# Minibinder substitutions against Alicyclobacillus thioredoxin

Target, thioredoxin from Alicyclobacillus: MFTQLISLDDAQLSLLPPQSLLFLHTPLCGTCQVARRMLEVIVAMRSDIPLFEADANFVPATLHAWQIASVPALVYLVHGQVEAVQYAFSGVAELADRIARFLDGHADI

Starting minibinder: SVEALLLKKFPNAKLVEEEYEEYKGKPYLLTAEYEYTDEDGNKYRIYLLLNGYYEDEDDDEEEYLYEMVVVMGNKLIEYDSITSFIYEEDR

Computed backbone of the complex, before any changes:
């Protein structure tokens, strides 16, 4: 279970860890349910992943500002700023590698 | 079914959680999680995760592709792709 955010304004984003992952979803979304489970598997294998979630219906202005095209989406945040948005949830191993590269690469910077 | 294939490989695995959705009036699996303990007492988590979908419009036949992921502790020890046909005549 991920920490749920109900707002994504500047104040909320400033409280996030320097590298953060934000999973965007909606209720009654089958592809979102699969994506969520993939992320749960990954977090169970590496518990230090700073993963958050938000229901896209509660944050429409942010989704517009970030040009989010669809859900499910995984947003890669560095100091509260969007570095990348991923829409493809192709497999657990590929997703885990991408997340690890993000976290481990930025830890050096 | 994809569940039956999983149970052939991991006999007596126990279902922990599953999620289904419906397409054209037929249920299909989105995700499932199983617990499995082998004969030596090692504990595993086994996941089925929907990974693809294919439809033959002429036969009204749906083919669902699943990723099977096996985890022991914090290690991914196996993953595989499994195909499941929903329509009986191709089972």
């Amino acid at each position: 279970m991920f920490t749920q955010l109900i707002s994504l304004d500047d104040a909320q984003l400033s409280l996030l860890p320097p590298q953060s992952l934000l999973f965007l979803h909606t209720p009654l979304c089958g592809t979102c349910q699969v994506a969520r489970r993939m992320l749960e598997v990954i977090v169970a294998m590496r518990s230090d992943i700073p993963l958050f979630e938000a229901d896209a219906n509660f944050v429409p202005a942010t989704l517009h500002a970030w040009q989010i095209a669809s859900v499910p989406a995984l947003v890669y945040l560095v100091h509260g700023q969007v570095e990348a948005v991923q829409y493809a949830f192709s497999g657990v191993a590929e997703l885990a590698d991408r997340i690890a590269r993000f976290l481990d690469g930025h830890a050096d910077i | 079914s994809v569940e039956a294939l999983l149970l052939k490989k991991f006999p007596n695995a126990k279902l922990v959680e599953e999620e289904y959705e419906e397409y054209k009036g037929k249920p299909y699996l989105l995700t499932a999680e199983y617990e499995y303990t082998d004969e030596d007492g090692n504990k595993y988590r086994i996941y089925l995760l929907l990974n693809g979908y294919y439809e033959d419009e002429d036969d009204d036949e749906e083919e669902y592709l699943y990723e099977m992921v096996v985890v022991m502790g914090n290690k991914l020890i196996e993953y595989d792709s499994i195909t499941s046909f929903i329509y009986e005549e191709d089972r």

All structures and binding changes here come from computational prediction, not measurement.

## E21Y+L30V+E67V

E21Y+L30V+E67V is expected to reduce affinity sharply. In the starting binder, E21 and E67 hydrogen-bond to the backbone of target G30 and V92, respectively, while L30 rests against target G30, Q33 and V34. The candidate removes both carboxylates and shortens the leucine, and no reliable pose emerges to separate these effects.

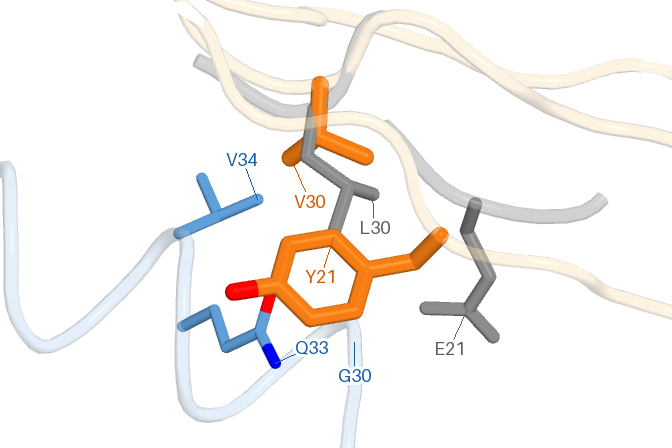
L30V and E21Y, overlaid on the earlier pose near target G30, Q33 and V34, with old side chains gray, new ones orange and target residues blue. These views use one predicted model apiece and draw its polar contacts as dashes; the text goes by what most predictions agree on, which may be fewer bonds.

## L50I

L50I is predicted to be damaging. On binder strand 3, isoleucine meets target V34 more fully than leucine does, but binder L30 loses target G30 and binder Y47 loses target R37. Branching nearer the backbone may disturb the surrounding fit.

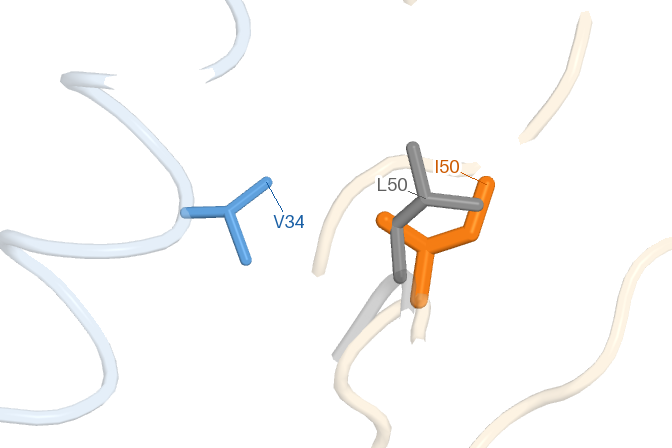
L50I with target V34.

## T31V+A32T+K75M

The prediction for T31V+A32T+K75M is a large loss of affinity. Binder T31, on strand 2, originally lies against target V34 and R37, whereas A32 has no consistent partner and K75 only grazes target M45. The candidate's placement is uncertain, leaving the cause unresolved.

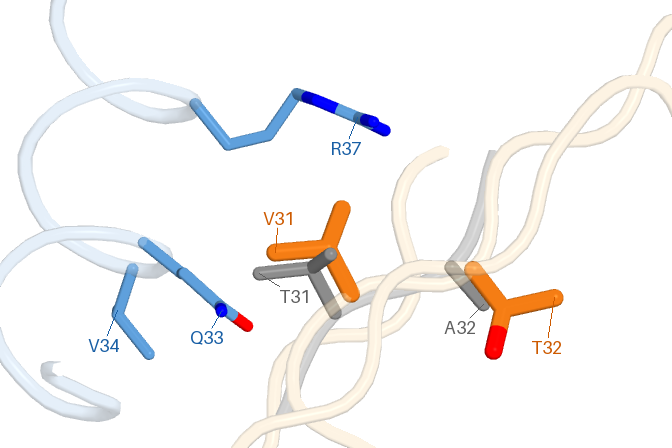
T31V and A32T, overlaid on the earlier pose near target Q33, V34 and R37.

## L49F

L49F is expected to enhance affinity. On binder strand 3, leucine contacts only target R37, while phenylalanine also reaches V34, M38 and V92. The larger ring plausibly fills a hydrophobic space between two target helices. Binder L76 gains target A93, although binder Y47 loses target R37. This becomes the best design so far.

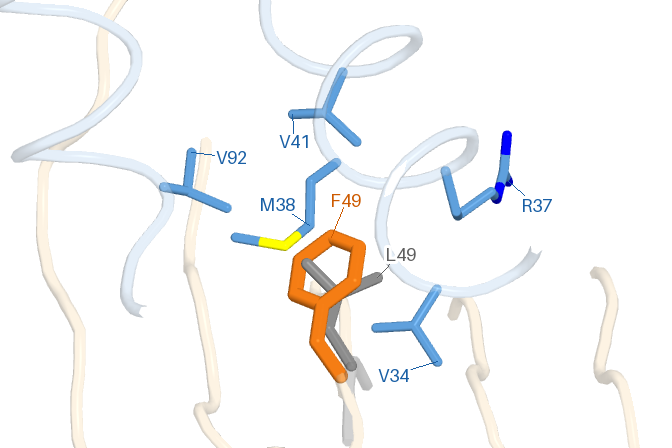
L49F among target V34, R37, M38, V41 and V92.

## E17D+L50I+L76W

Adding E17D+L50I+L76W is expected to reduce affinity. The shorter binder D17 keeps the salt bridge to target R37, I50 only brushes target V34, and W76 trades target A93 for M45 and V92. Binder L30 loses target Q33. L50I, already unfavorable alone, may contribute.

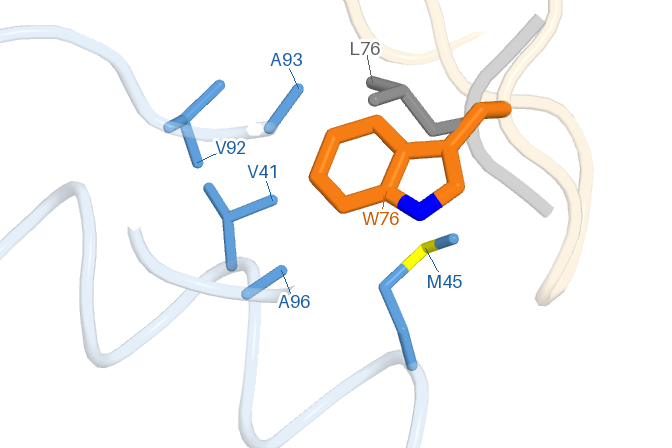
L76W near target V41, M45, V92, A93 and A96.

## E21S+Y47F+F49Y

E21S+Y47F+F49Y is predicted to be severely damaging. Beforehand, binder E21 skims target Q33, Y47 leans on target V41, and F49 occupies a largely nonpolar site. Burying a hydroxyl at 49 could be costly, but the pose is unreliable and the other substitutions may matter too.

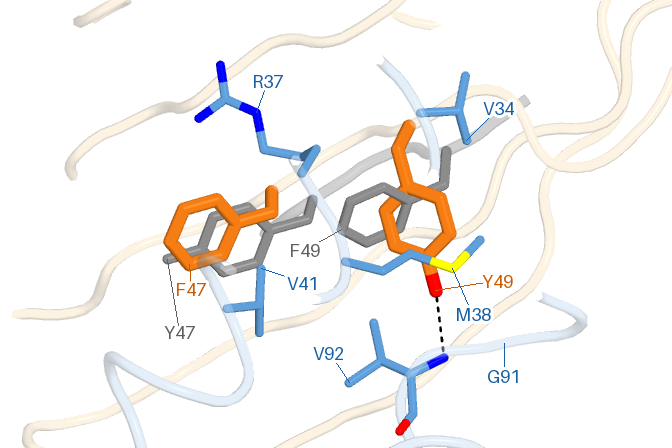
F49Y and Y47F near target V34, R37, M38, V41, G91 and V92.

## L30H+Y47F+L50F

With L30H+Y47F+L50F, expected affinity falls steeply. The binder's leucines, one firmly against target V34 and the other at its edge, become rigid rings, and the residue beside target V41 loses its hydroxyl. Crowding is possible, though there is no dependable pose to show it.

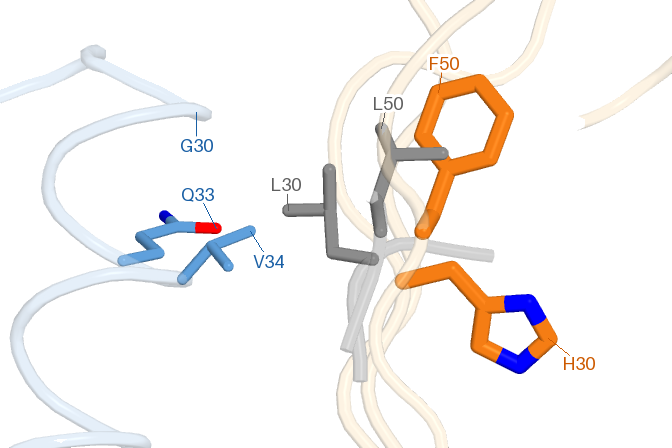
L30H and L50F, overlaid on the earlier pose near target G30, Q33 and V34.

## L30I

L30I is expected to reduce affinity. On binder strand 2, isoleucine retains target Q33 and V34 but loses G30, which binder E21 now touches. Since the two side chains are isomers, leucine's shape probably matters for reaching the helix surface that glycine leaves open.

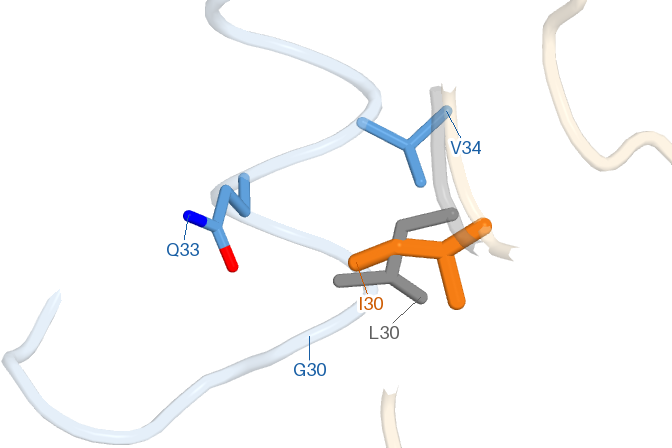
L30I against target G30, Q33 and V34.

## E17Y+E19H

E17Y+E19H is predicted to be highly damaging. On binder strand 1, Y17 lies against target Q33 and R37 but cannot keep the salt bridge to R37. H19 meets target G30 and V34, where E19 only grazed Q33. The binder shifts, and its F49 loses target V34. New contacts, including a hydrogen bond from binder Y47 to target E40, apparently fail to compensate.

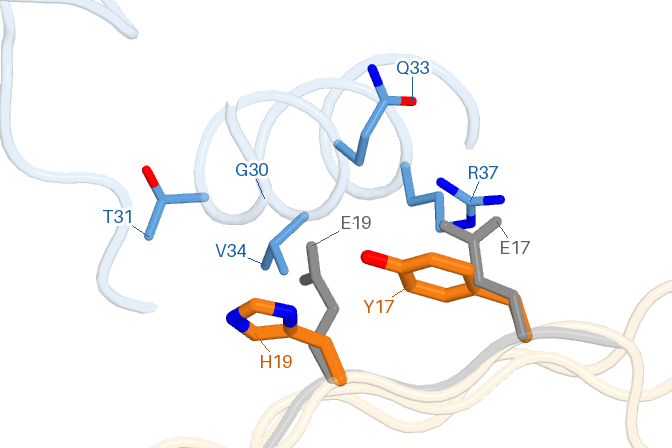
E17Y and E19H near target G30, T31, Q33, V34 and R37, with the old binder overlaid on the new pose.

## Y47R

Y47R alone is expected to reduce affinity greatly. The strand 3 tyrosine covers target V41, and with arginine the binder has no trustworthy pose. A flexible, charged side chain is probably a poor cover for valine, and nearby target R37 may repel it.

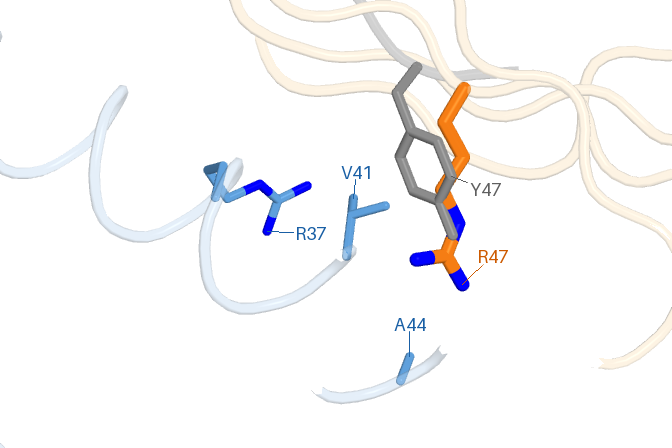
Y47R near target R37, V41 and A44.

## Y47F+N51K+E67D

Y47F+N51K+E67D is predicted to be very damaging, and the binder cannot be placed with confidence. Its N51 had bordered target F89 and S90, and its E67, on strand 4, had hydrogen-bonded to the target V92 backbone. Aspartate may be too short for that bond. Y47F recurs in unfavorable candidates, but always in company, so its own effect is unknown.

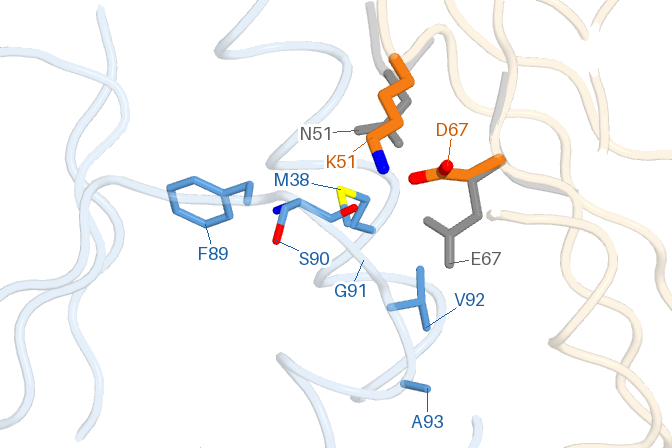
E67D and N51K, overlaid on the earlier pose near target M38, F89, S90, G91, V92 and A93.

## E33M+V71L

For E33M+V71L, a large drop in affinity is expected. Binder E33 has no stable contact in the best design so far, and M33 hardly reaches target R37. L71 keeps valine's contact with target M45. However, binder L30, F49 and V69 lose target Q33, V34 and V92, respectively, suggesting a looser fit across the sheet.

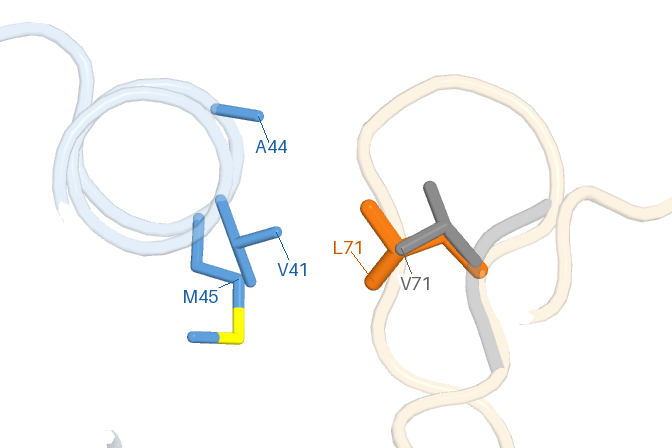
V71L near target V41, A44 and M45, with the old binder overlaid on the new pose.

## N74K+Y79E

N74K+Y79E is predicted to be advantageous. In a binder loop, K74 preserves asparagine's contact with target M45. On strand 5, Y79 had no lasting contact by this stage, whereas E79 hydrogen-bonds to the backbone of target V92 and A93. A carboxylate suits the exposed amides at a helix start, though neither substitution is tested alone. Both carry forward, with L49F.

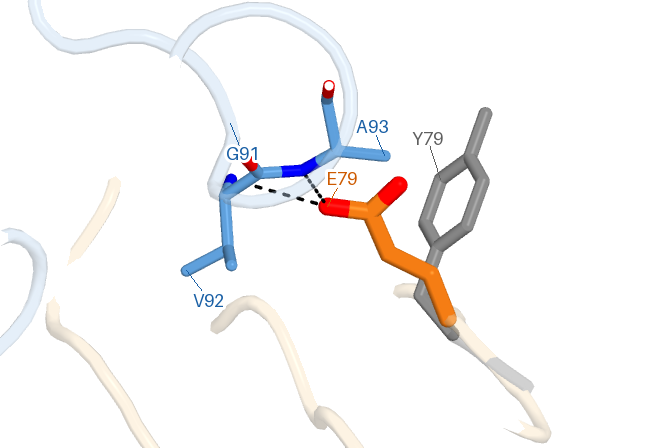
Y79E beside target G91, V92 and A93.

## L30D+K74R

L30D+K74R is expected to reduce affinity substantially. Binder R74 still meets target M45, but D30 abandons target G30, Q33 and V34 for a salt bridge with R37. The pose moves, breaking hydrogen bonds from binder E21 and N51 to the backbone of target G30 and S90. The charge pair may draw the binder out of position.

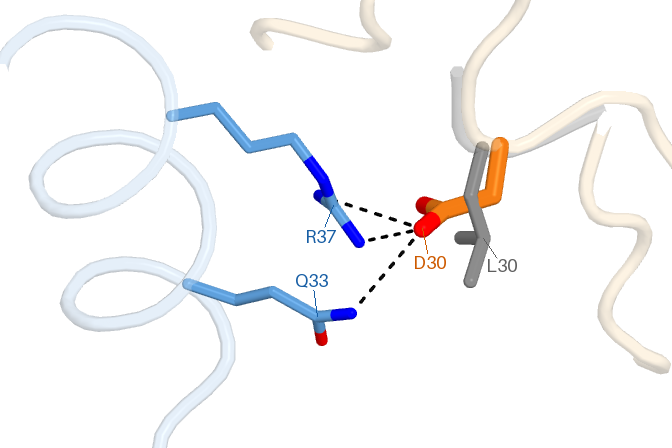
L30D near target Q33 and R37, with the old binder overlaid on the new pose.

## L30Q+F49M

L30Q+F49M is predicted to be strongly damaging. Binder Q30 only skims leucine's former partners, and M49 keeps target R37 and M38 while losing V34 and V92. Binder E21 also loses its bond to target G30. Both substitutions thin the hydrophobic cover over target V34, a likely cause.

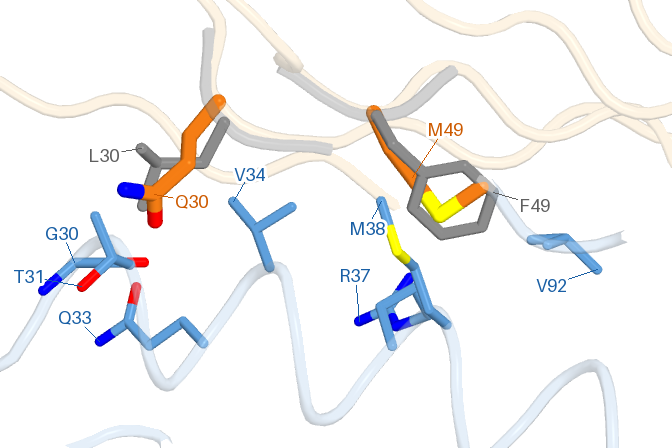
F49M and L30Q near target G30, T31, Q33, V34, R37, M38 and V92.

## Y47E+L50H+L76F

Expected affinity is much lower with Y47E+L50H+L76F. Binder E47 retains target V41 and adds a salt bridge to R37, H50 stays marginal to target V34, and F76 extends beyond target A93 to M45, V92 and A96. These richer contacts do not explain the result.

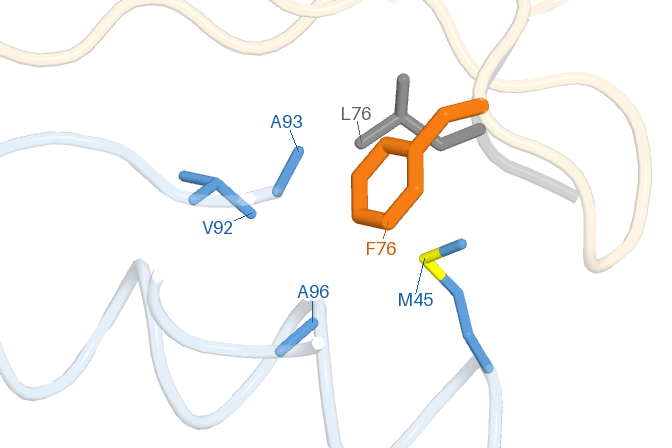
L76F against target M45, V92, A93 and A96.

## N51L+D80E+S81F

N51L+D80E+S81F is expected to enhance affinity. On binder strand 3, L51 nestles against target S90 in place of asparagine's backbone hydrogen bond. On strand 5, F81 newly brushes S90, and E80, like D80, has no regular partner. Binder E79 loses its bonds to target V92 and A93. Nonpolar cover of the target loop may outweigh these losses, but credit cannot be divided. All three join the best design so far.

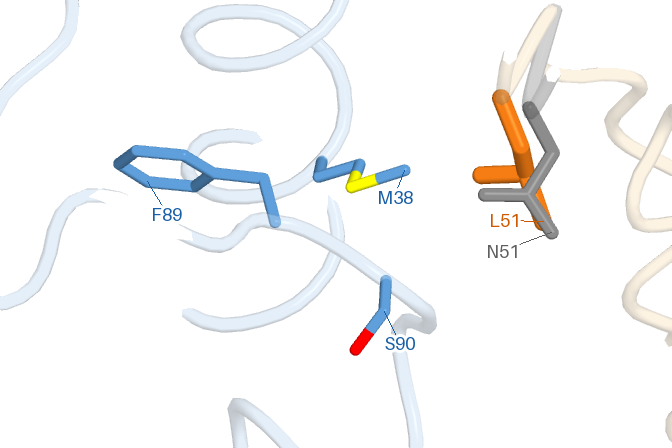
N51L near target M38, F89 and S90.

## T31D+E67T+E79Y

T31D+E67T+E79Y is predicted to be heavily damaging. Binder D31 gains a hydrogen bond to target Q33 and a salt bridge to R37, but leaves V34. The shorter T67 loses target G91 and V92, including the backbone bond. Y79 settles against target A93, while binder L76 loses V92. Weaker anchoring at both valines may outweigh the polar gains.

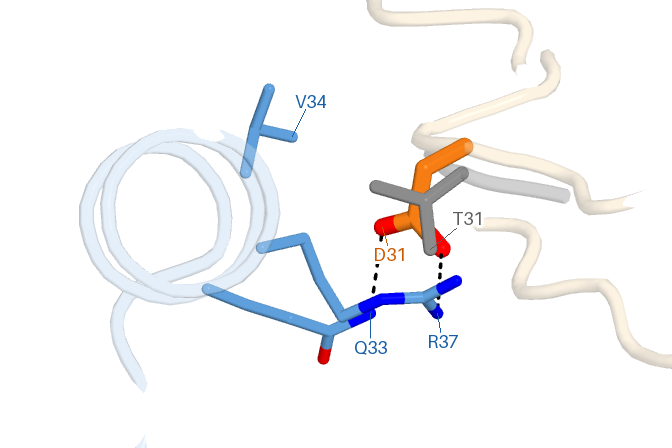
T31D near target Q33, V34 and R37.

## L50Q+V69Y+K75Y

L50Q+V69Y+K75Y is expected to reduce affinity considerably. Binder Q50 and Y75 remain peripheral to target V34 and M45, respectively. On strand 4, Y69 spreads beyond valine's partner, target V92, to V41, M45 and A93, while binder L76 loses V92. The ring may crowd its neighbor, although the other substitutions could also be responsible.

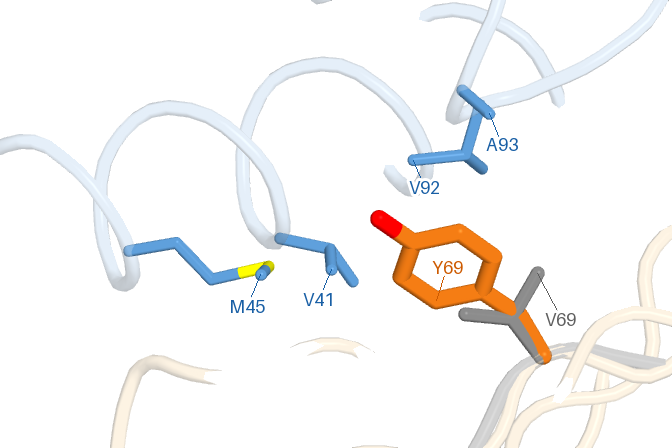
V69Y among target V41, M45, V92 and A93.

## The resulting design

The best design overall carries L49F+N51L+N74K+Y79E+D80E+S81F. Its interface is confidently modelled, and its predicted affinity is far above that of the starting binder.

Final sequence: SVEALLLKKFPNAKLVEEEYEEYKGKPYLLTAEYEYTDEDGNKYRIYLFLLGYYEDEDDDEEEYLYEMVVVMGKKLIEEEFITSFIYEEDR

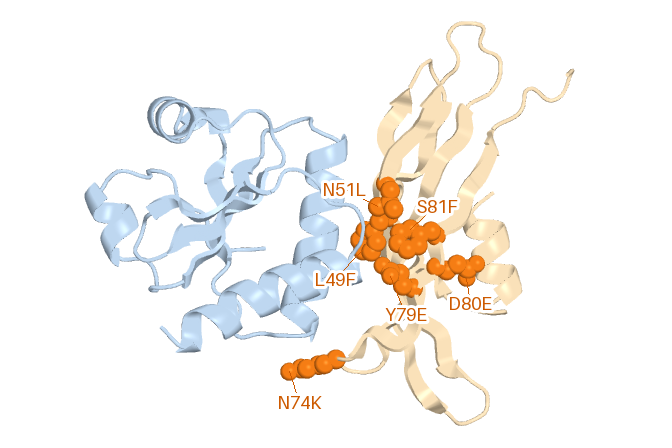
The final complex, with the target pale blue, the binder pale orange and side chains that differ from the start as orange spheres.

## What this target wants

The predictions favor a sheet whose hydrophobic side chains fit closely over the target's helices. Binder F49, the only gain isolated by a single substitution, spans target V34, R37, M38 and V92. Binder L30 and T31 add cover over target V34, and Y47 covers target V41. Single substitutions support leucine over isoleucine at binder 30 and 50, and tyrosine over arginine at 47.

Around target M45, V92 and A93, the favored binder uses aliphatic V69, V71 and L76, with K74 alongside M45 and L51 against target S90. Polar contacts complete the modelled interface: binder E17 and E33 pair with target R37, and binder E67 bonds to the target V92 backbone.

The predictions discourage trading hydrophobic cover of target V34 for further salt bridges to R37. They also disfavor candidates that shorten binder 67 or enlarge 69, 71 or 76, though these substitutions appear only in combinations. Added contacts often accompany lower predicted affinity, so each is best weighed against what its neighbors lose.